Engineer: The target is FlgN, a bacterial flagellar export chaperone, here from Anaerotignum sp. MB30-C6. The site is a helical surface rich in leucine, isoleucine, valine and phenylalanine, with an arginine, a glutamate and an asparagine among them. A binder has to cover the greasy part without stranding charge on it, and still satisfy the polar groups. These are the two chains.
Target sequence: MAKEQKTSECIESFLNLLNNVESLHQCYQSEISRQDKLTQDYLHKLELGEVAPREKVKFTNALKRSRQDRRYYKDRLEEIQPLYEFWQNNRKVIGILQNTLGAVRKQEKYHECRVYKPRVLVQEN
Starting binder, a 64-residue minibinder: GSSKSYKKALRALIKQFKKMIKKLEKILKRAEKKKNGGVLIKIIKEAIKLLEELIEKLEDILDN

This is the structural model for those sequences.
């Protein structure tokens, strides 16, 4: 019965999907922050002369990779930002949907528990 | 019986879902142009699909 999804399950799937958007947004922000801190560590190490001459190529490659990673996550954050803002702008509707879920579940349970009563003419006495 | 307040709330919700779909379609178009939004594109398409299904289910409730 893959196609017959309860209304409550559809609501839950939608709410779960929106939670995933929030998680992605948080993940991208965290990674950008980590890369910013890493860049500062590299720049401080360079300023203090703590990069040996034989380490300069490895250091430069590491810094380059960090800046490329930061750009990647910043691009991903900018791409998802309109969807994240859409979610934030519609929190009132989402809240109403969450409250509606309880009422929908109650109706679904009532329909599943409804007792079938056949009307039967008893053959006679 | 008299669940007219509940039905009015459902109609308002359906109207909001249709607005949300229009906004999501705009976001989807922009994401498709960039060719780098594979995860975003999948999420938006699934959100629109679920909203369309929700609208149908809520309209069924309103009819009976």
């Amino acid at each position: 019965m893959a196609k017959e999804q309860k209304t409550s399950e559809c609501i839950e799937s939608f709410l779960n999907l929106l939670n995933n958007v929030e998680s992605l947004h948080q993940c991208y922000q965290s990674e950008i922050s980590r890369q910013d801190k890493l860049t500062q560590d590299y720049l401080h190490k360079l300023e203090l002369g703590e990069v040996a001459p034989r380490e300069k190529v490895k250091f430069t490659n590491a810094l380059k990779r960090s800046r490329q990673d930061r750009r990647y996550y910043k691009d991903r954050l900018e791409e998802i930002q309109p969807l994240y803002e859409f979610w934030q702008n519609n929190r009132k509707v989402i809240g109403i949907l969450q409250n509606t879920l309880g009422a929908v579940r109650k109706q679904e349970k009532y329909h599943e528990c409804r007792v079938y009563k056949p009307r039967v003419l008893v053959q006679e006495n | 019986g008299s669940s007219k307040s509940y039905k009015k709330a459902l109609r308002a919700l359906i109207k909001q879902f249709k607005k949300m779909i229009k906004k999501l379609e705009k976001i989807l178009k922009r994401a498709e142009k960039k060719k780098n939004g594979g995860v975003l594109i999948k999420i938006i398409k699934e959100a629109i699909k679920l909203l369309e299904e929700l609208i149908e289910k809520l309209e069924d409730i309103l009819d009976n």

Analyst: Structures and binding calls alike are computed here, and no measured affinity backs any of them. In the starting model, two binder helices joined by a loop lie on the target. The starting binder is the first reference, and a substitution is carried forward only if it is predicted to improve on the reference of the moment.

Engineer: The first trial is on helix 1: isoleucine in place of Leu24. What does it do?

Analyst: It is predicted to be harmless, with no real gain, so the reference stays. Leu24 packs against the target's Phe86, and so does Ile24. The likely reason is that the two side chains are similar in size and equally greasy.

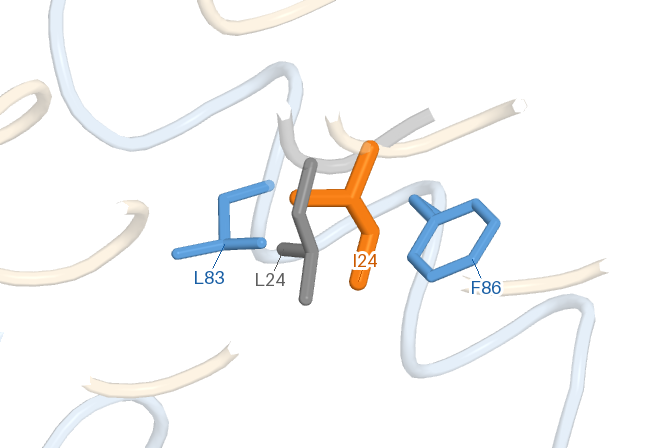
Close-up of isoleucine in place of Leu24, with target residues Leu83 and Phe86; the old side chain is gray, the new one orange and the target's residues blue. Here and below, any dashes link polar atoms that lie close in one sampled model; the text goes by what most predictions agree on, which may be fewer bonds.

Engineer: The next trial makes three substitutions: proline in place of Leu10 and tryptophan in place of Met20 on helix 1, and phenylalanine in place of Leu51 on helix 2.

Analyst: The trio is predicted to bind worse, and the reference is kept. Met20 sits on the target's Phe14, Phe86 and Asn90, Leu51 sits on Phe14, and Leu10 has only a faint contact with Thr100. The model finds no reliable placement for the variant. Proline tends to break helices, which may contribute, but the trial cannot separate the three.

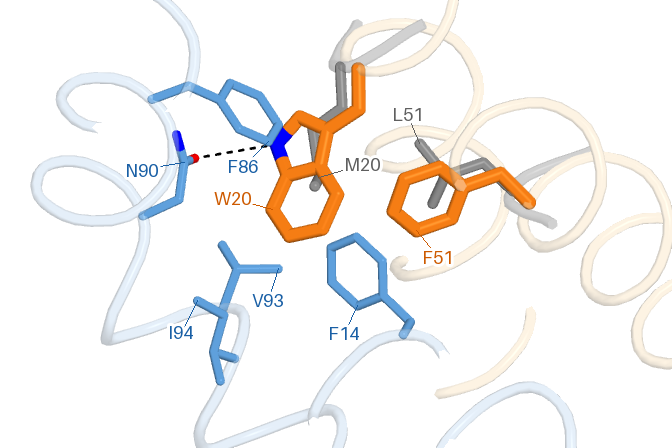
Close-up of tryptophan in place of Met20 and phenylalanine in place of Leu51, with target residues Phe14, Phe86, Asn90, Val93 and Ile94.

Engineer: Another triple: glutamate in place of Ile27 on helix 1, phenylalanine in place of Asn36 in the loop, and lysine in place of Leu51 on helix 2.

Analyst: The predicted effect is negative, and the reference is unchanged. Ile27 covers the target's Pro82, Leu51 covers Phe14, and Asn36 only grazes Arg76 and Glu79. No dependable pose emerges afterwards. Two greasy side chains become charged, a plausible cause, though the blame cannot be divided.

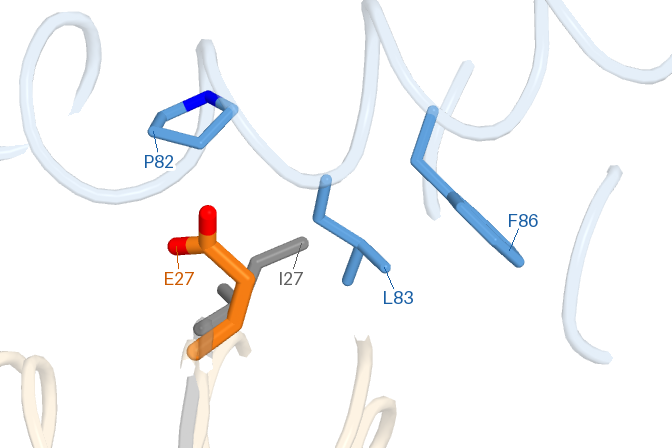
Close-up of glutamate in place of Ile27, laid onto the earlier design's pose, with target residues Pro82, Leu83 and Phe86.

Engineer: This trial changes position 51 alone, on helix 2: arginine in place of Leu51.

Analyst: By itself, this is predicted to be harmful, so Leu51 stays in the reference. Leucine rests on the target's Phe14; with arginine, the modelled complex is no longer trustworthy. Presumably a positive charge is a poor substitute for a greasy side chain against that aromatic ring.

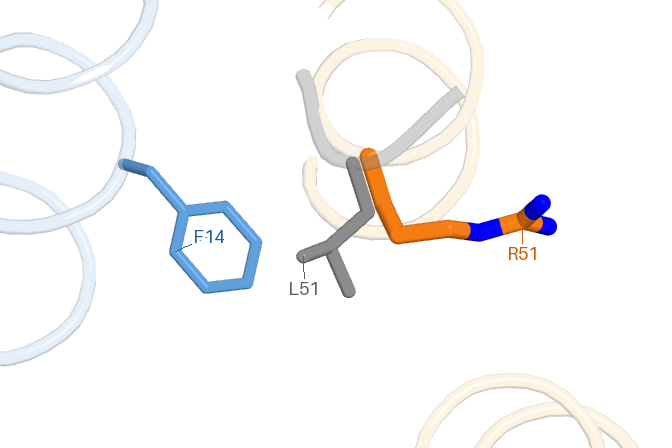
Close-up of arginine in place of Leu51, with target residue Phe14.

Engineer: Further along helix 2, the trial is methionine in place of Leu54.

Analyst: No meaningful change is predicted, and the reference keeps leucine. Leu54 lies against the target's Cys10, Ile11 and Phe14, and Met54 touches the same three. Both side chains are sizeable and nonpolar, which probably makes them interchangeable here.

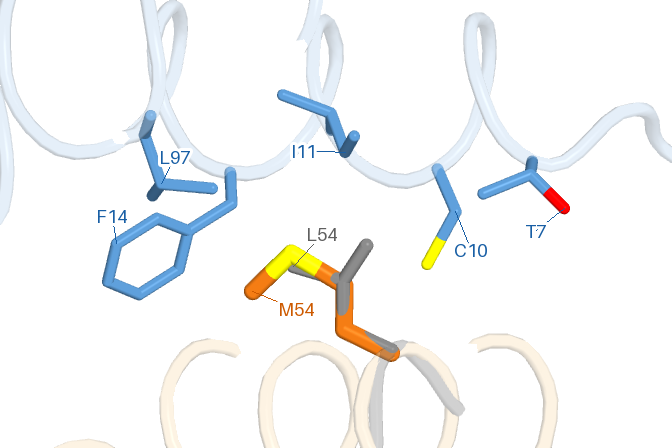
Close-up of methionine in place of Leu54, with target residues Thr7, Cys10, Ile11, Phe14 and Leu97.

Engineer: Same position, different chemistry: lysine in place of Leu54.

Analyst: This one is predicted to bind far worse, and it is not carried forward. The leucine's contacts with Cys10, Ile11 and Phe14 have no credible replacement, because the model gives no firm pose. The likely problem is lysine's charge in a mostly greasy pocket.

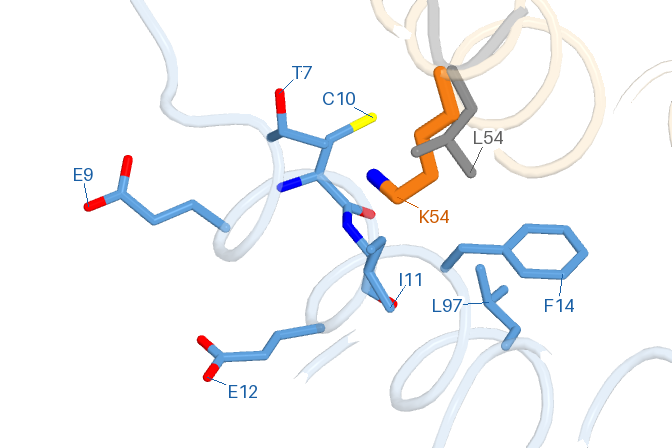
Close-up of lysine in place of Leu54, laid onto the earlier design's pose, with target residues Thr7, Cys10, Ile11, Phe14 and Leu97 drawn along with Glu9 and Glu12.

Engineer: Now a triple of nonpolar residues: valine in place of Met20 and phenylalanine in place of Ile27 on helix 1, with phenylalanine in place of Leu54 on helix 2.

Analyst: The predicted effect is strongly negative, and the reference holds. The original side chains cover Phe14, Phe86 and Asn90 from position 20, Pro82 from 27, and Cys10, Ile11 and Phe14 from 54. The variant's placement is too uncertain to read. All three newcomers are nonpolar, so greasiness alone is evidently not enough; a mismatch in size is possible, but at which position is unknown.

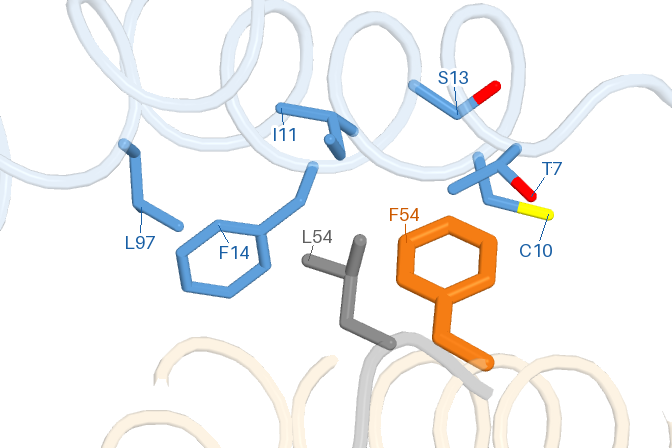
Close-up of phenylalanine in place of Leu54, with target residues Thr7, Cys10, Ile11, Ser13, Phe14 and Leu97.

Engineer: Back to a single change on helix 2: alanine in place of Leu54.

Analyst: It is predicted to be harmless, and the reference does not move. Ala54 keeps only weak contact with Cys10 and Ile11 and loses Phe14. Elsewhere, the binder's Tyr6 reaches the target's Gln107 and Leu58 reaches Thr7, which may make up the difference.

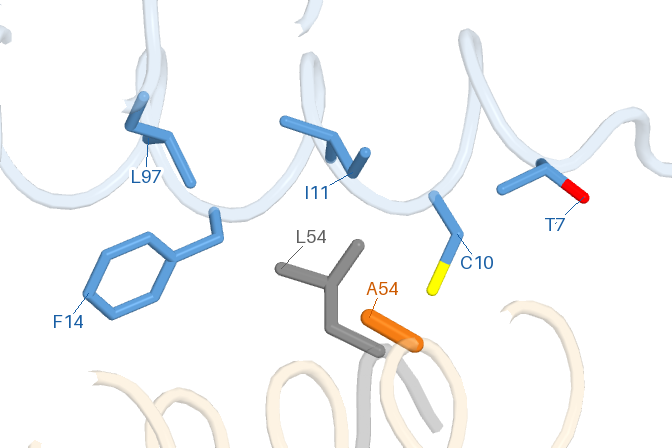
Close-up of alanine in place of Leu54, with target residues Thr7, Cys10, Ile11, Phe14 and Leu97.

Engineer: In the loop between the helices, the trial is alanine in place of Asn36.

Analyst: It is predicted to bind far better, and it becomes the new reference. Asn36 only brushes Arg76 and Glu79, whereas Ala36 packs on Glu79, and the backbone of the neighbouring Gly37 now hydrogen-bonds to Glu79. Those contacts agree with a gain but do not fully explain its size.

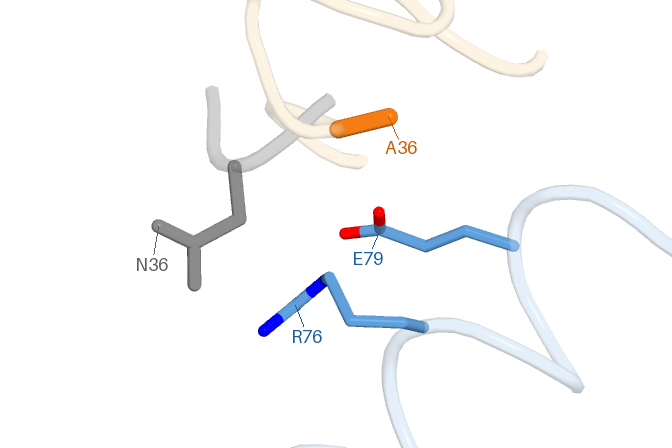
Close-up of alanine in place of Asn36, with target residues Arg76 and Glu79.

Engineer: With Ala36 in place, helix 1 gets glutamine in place of Lys23.

Analyst: The predicted effect is positive, so Gln23 joins the reference. Lys23 already packs on Phe86. Gln23 keeps that contact and adds a hydrogen bond to the target's Asn90. An uncharged polar side chain probably suits this spot, where an aromatic ring and an amide lie close together.

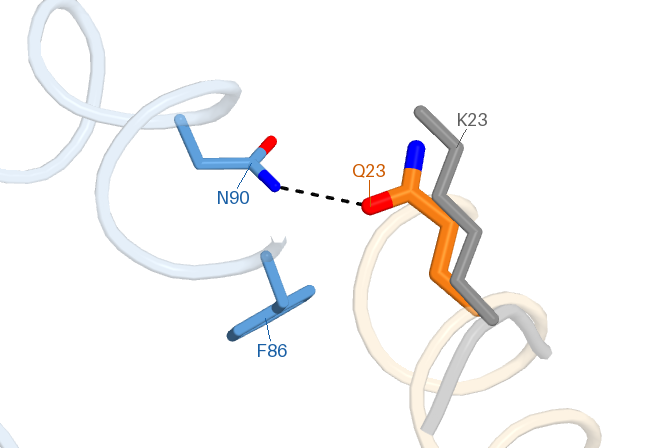
Close-up of glutamine in place of Lys23, with target residues Phe86 and Asn90.

Engineer: On helix 2, the trial is methionine in place of Glu53.

Analyst: The prediction barely shifts, and Glu53 stays. Glutamate has marginal contact with the target's Gln5 and Cys10, while Met53 packs on both. The added contact brings no predicted benefit, and the contacts do not say why.

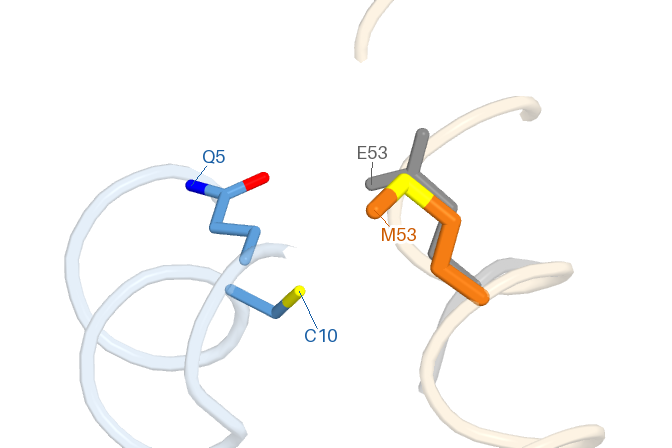
Close-up of methionine in place of Glu53, with target residues Gln5 and Cys10.

Engineer: Helix 1 again: methionine in place of Phe17.

Analyst: This is predicted to be harmless, and the reference keeps phenylalanine. Phe17 packs on Val93 and Leu97; Met17 retains only a light touch on Leu97. The binder's Leu13 now packs on Leu97, which may compensate.

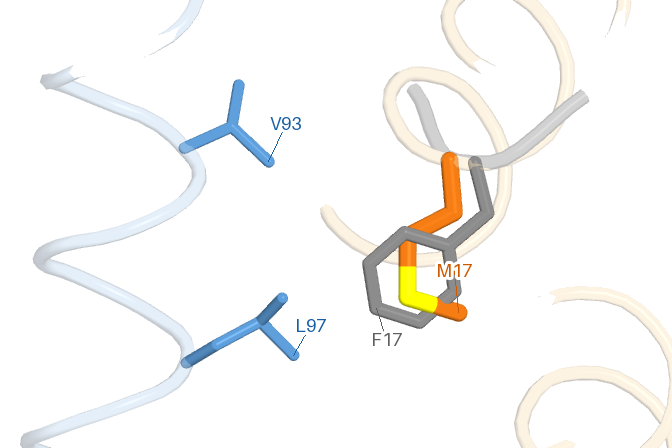
Close-up of methionine in place of Phe17, with target residues Val93 and Leu97.

Engineer: Position 54 returns with a negative charge: aspartate in place of Leu54.

Analyst: It is predicted to bind worse, so leucine remains. Asp54 still packs on Cys10 and Ile11 and even hydrogen-bonds to the backbone of Ile11. Phe17 loses Val93 and Leu50 loses Cys10, though Tyr6 and Leu13 pick up new contacts. Putting a charge among greasy neighbours probably costs more than the hydrogen bond returns.

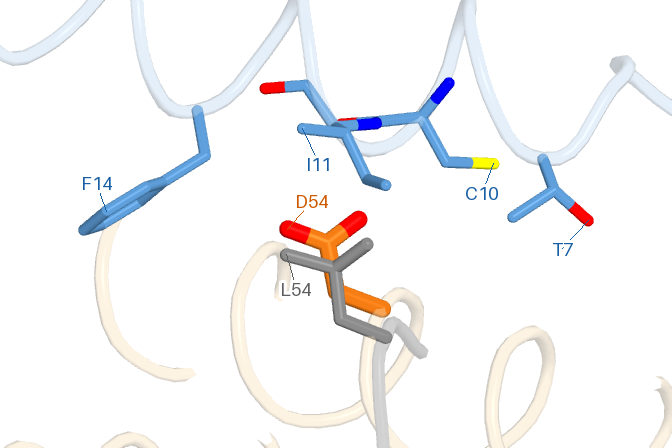
Close-up of aspartate in place of Leu54, with target residues Thr7, Cys10, Ile11 and Phe14.

Engineer: Still on helix 2, the trial is methionine in place of Ala47.

Analyst: The predicted effect is neutral, and the reference stands. Ala47 hardly reaches Phe14 and Leu17, while Met47 packs on both and on Leu18 and Leu83. More greasy contact does not translate into better predicted binding here, for no reason the contacts reveal.

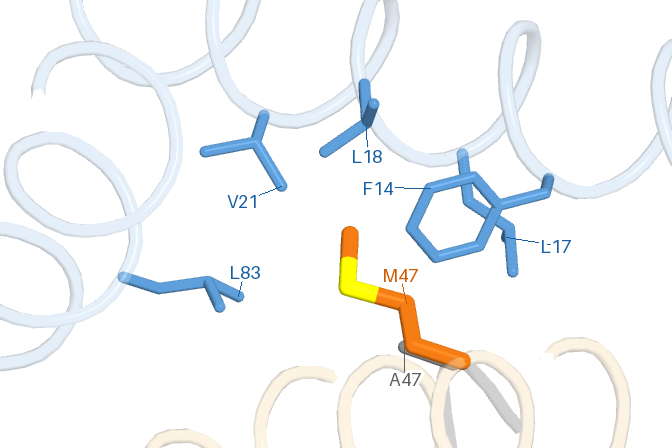
Close-up of methionine in place of Ala47, with target residues Phe14, Leu17, Leu18, Val21 and Leu83.

Engineer: One turn before position 54 on the same helix: aspartate in place of Leu50.

Analyst: It comes out level with the reference, which is kept. Leu50 packs on Cys10, Ser13 and Phe14. Asp50 gives up Cys10 but hydrogen-bonds to Ser13 and to the backbone of Phe14, and Glu53 takes over packing on Cys10. The polar partners plausibly offset the lost greasy contact.

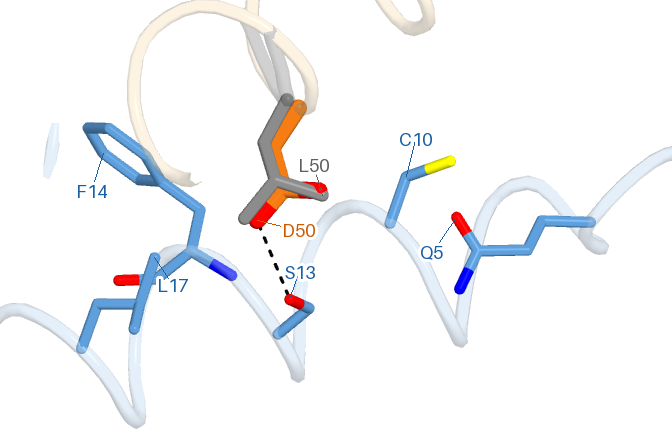
Close-up of aspartate in place of Leu50, with target residues Gln5, Cys10, Ser13, Phe14 and Leu17.

Engineer: A combined trial: aspartate in place of Gly37 in the loop, plus leucine in place of Ile43 and leucine in place of Ala47 on helix 2.

Analyst: Together they are predicted to bind better, and all three enter the reference. Asp37 keeps the backbone hydrogen bond to Glu79 and adds packing on Arg76, whose charge is opposite. Leu43 adds Val21 to Ile43's contacts with Leu17 and Leu83. Leu47 packs on Phe14, Leu17, Leu18 and Leu83, where alanine barely reached the first two. The gain belongs to the set, not to any one member.

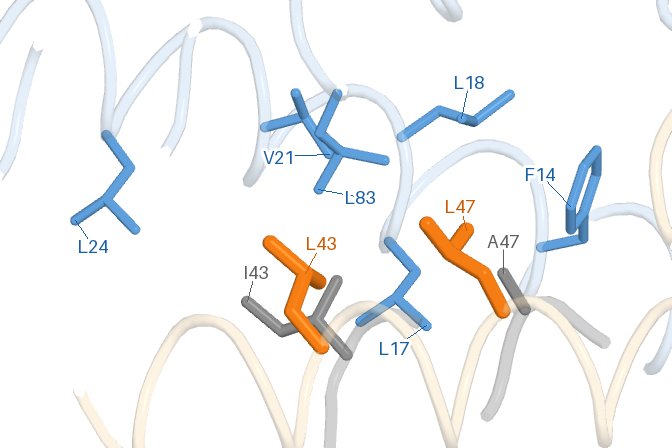
Close-up of leucine in place of Ile43 and leucine in place of Ala47, with target residues Phe14, Leu17, Leu18, Val21, Leu24 and Leu83.

Engineer: Next, valine at three positions: in place of Ala36 in the loop, and in place of Leu43 and Leu47 on helix 2.

Analyst: This is predicted to be very harmful, and the reference is untouched. Val36 still packs on Glu79, but Val43 keeps only a trace of Leu83, and Val47 loses Leu18 and Leu83. Asp37 also loses both Arg76 and its hydrogen bond to Glu79. Valine is shorter than leucine, which probably explains the thinner helix 2 contacts, but the trial does not apportion the damage.

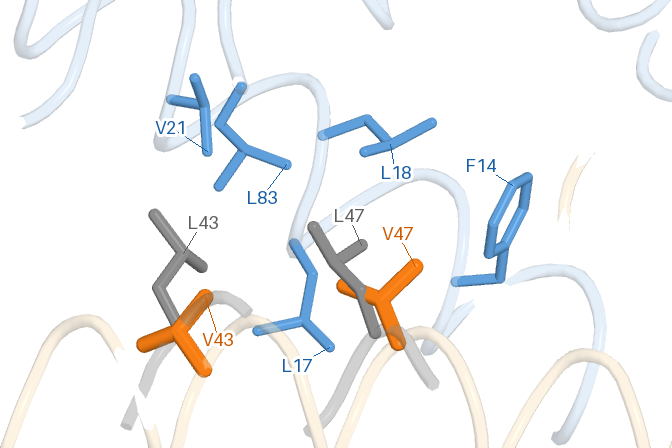
Close-up of valine in place of Leu47 and valine in place of Leu43, with target residues Phe14, Leu17, Leu18, Val21 and Leu83.

Engineer: Next to Leu43 on helix 2, the trial is alanine in place of Ile44.

Analyst: Little changes in the prediction, and isoleucine stays. Ile44 packs on Leu83, which Ala44 scarcely reaches. Contacts from Ile27 to Phe86, Ala36 to Glu79 and Asp37 to Arg76 also drop out, while Leu13 gains Ile96. Why this costs so little is not clear from the contacts.

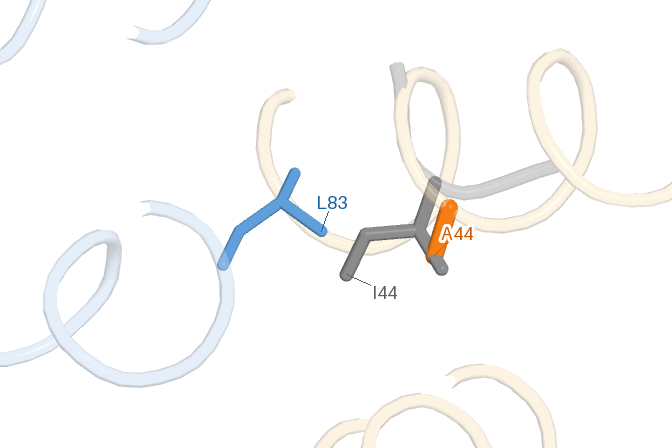
Close-up of alanine in place of Ile44, with target residue Leu83.

Engineer: Which design stands at the end, and what does this target want from a binder?

Analyst: The best design is the reference carrying Gln23, Ala36, Asp37, Leu43 and Leu47, and it is predicted to bind far better than the starting binder.
Final binder: GSSKSYKKALRALIKQFKKMIKQLEKILKRAEKKKADGVLIKLIKELIKLLEELIEKLEDILDN

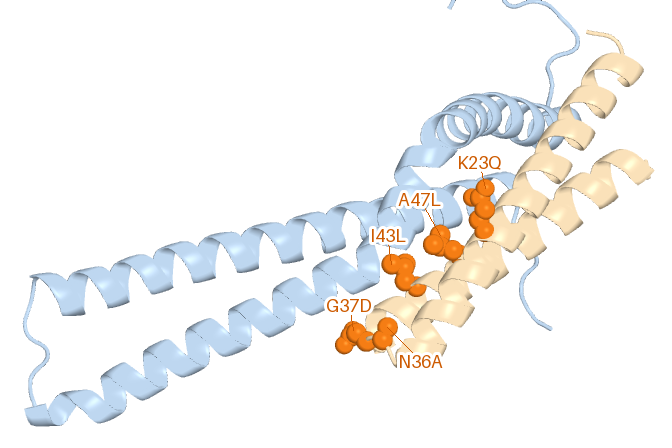
The whole final complex, with the target in pale blue, the binder in pale orange, and the side chains that differ from the start as orange spheres.

Analyst: The predictions favor a greasy core on helix 2. Position 51 wants leucine against Phe14, since arginine alone is predicted to be harmful. Position 54 accepts leucine, methionine or even alanine, but neither lysine nor aspartate. Leucines at 43 and 47 fill the space around Leu17 and Leu83; they came in as part of a set, and methionine at 47 alone was neutral, so their separate worth is open. Charge is not barred everywhere, because aspartate at 50, with Ser13 nearby, is predicted to be harmless.

On helix 1, Met20, Leu24 and Ile27 cover Phe86 and its surroundings. Isoleucine serves as well as leucine at 24, while 20 and 27 were changed only in combinations that fared badly. Position 23 favors glutamine, which can pair with Asn90. In the loop, small alanine at 36 is the clearest single gain, and aspartate at 37 beside Arg76 is reasonable but unproven on its own. The main things to avoid are charge at 51 or 54 and, more tentatively, valine in place of the leucines at 43 and 47. Extra contact alone is no guarantee of better predicted binding, as methionine at 47 and at 53 shows.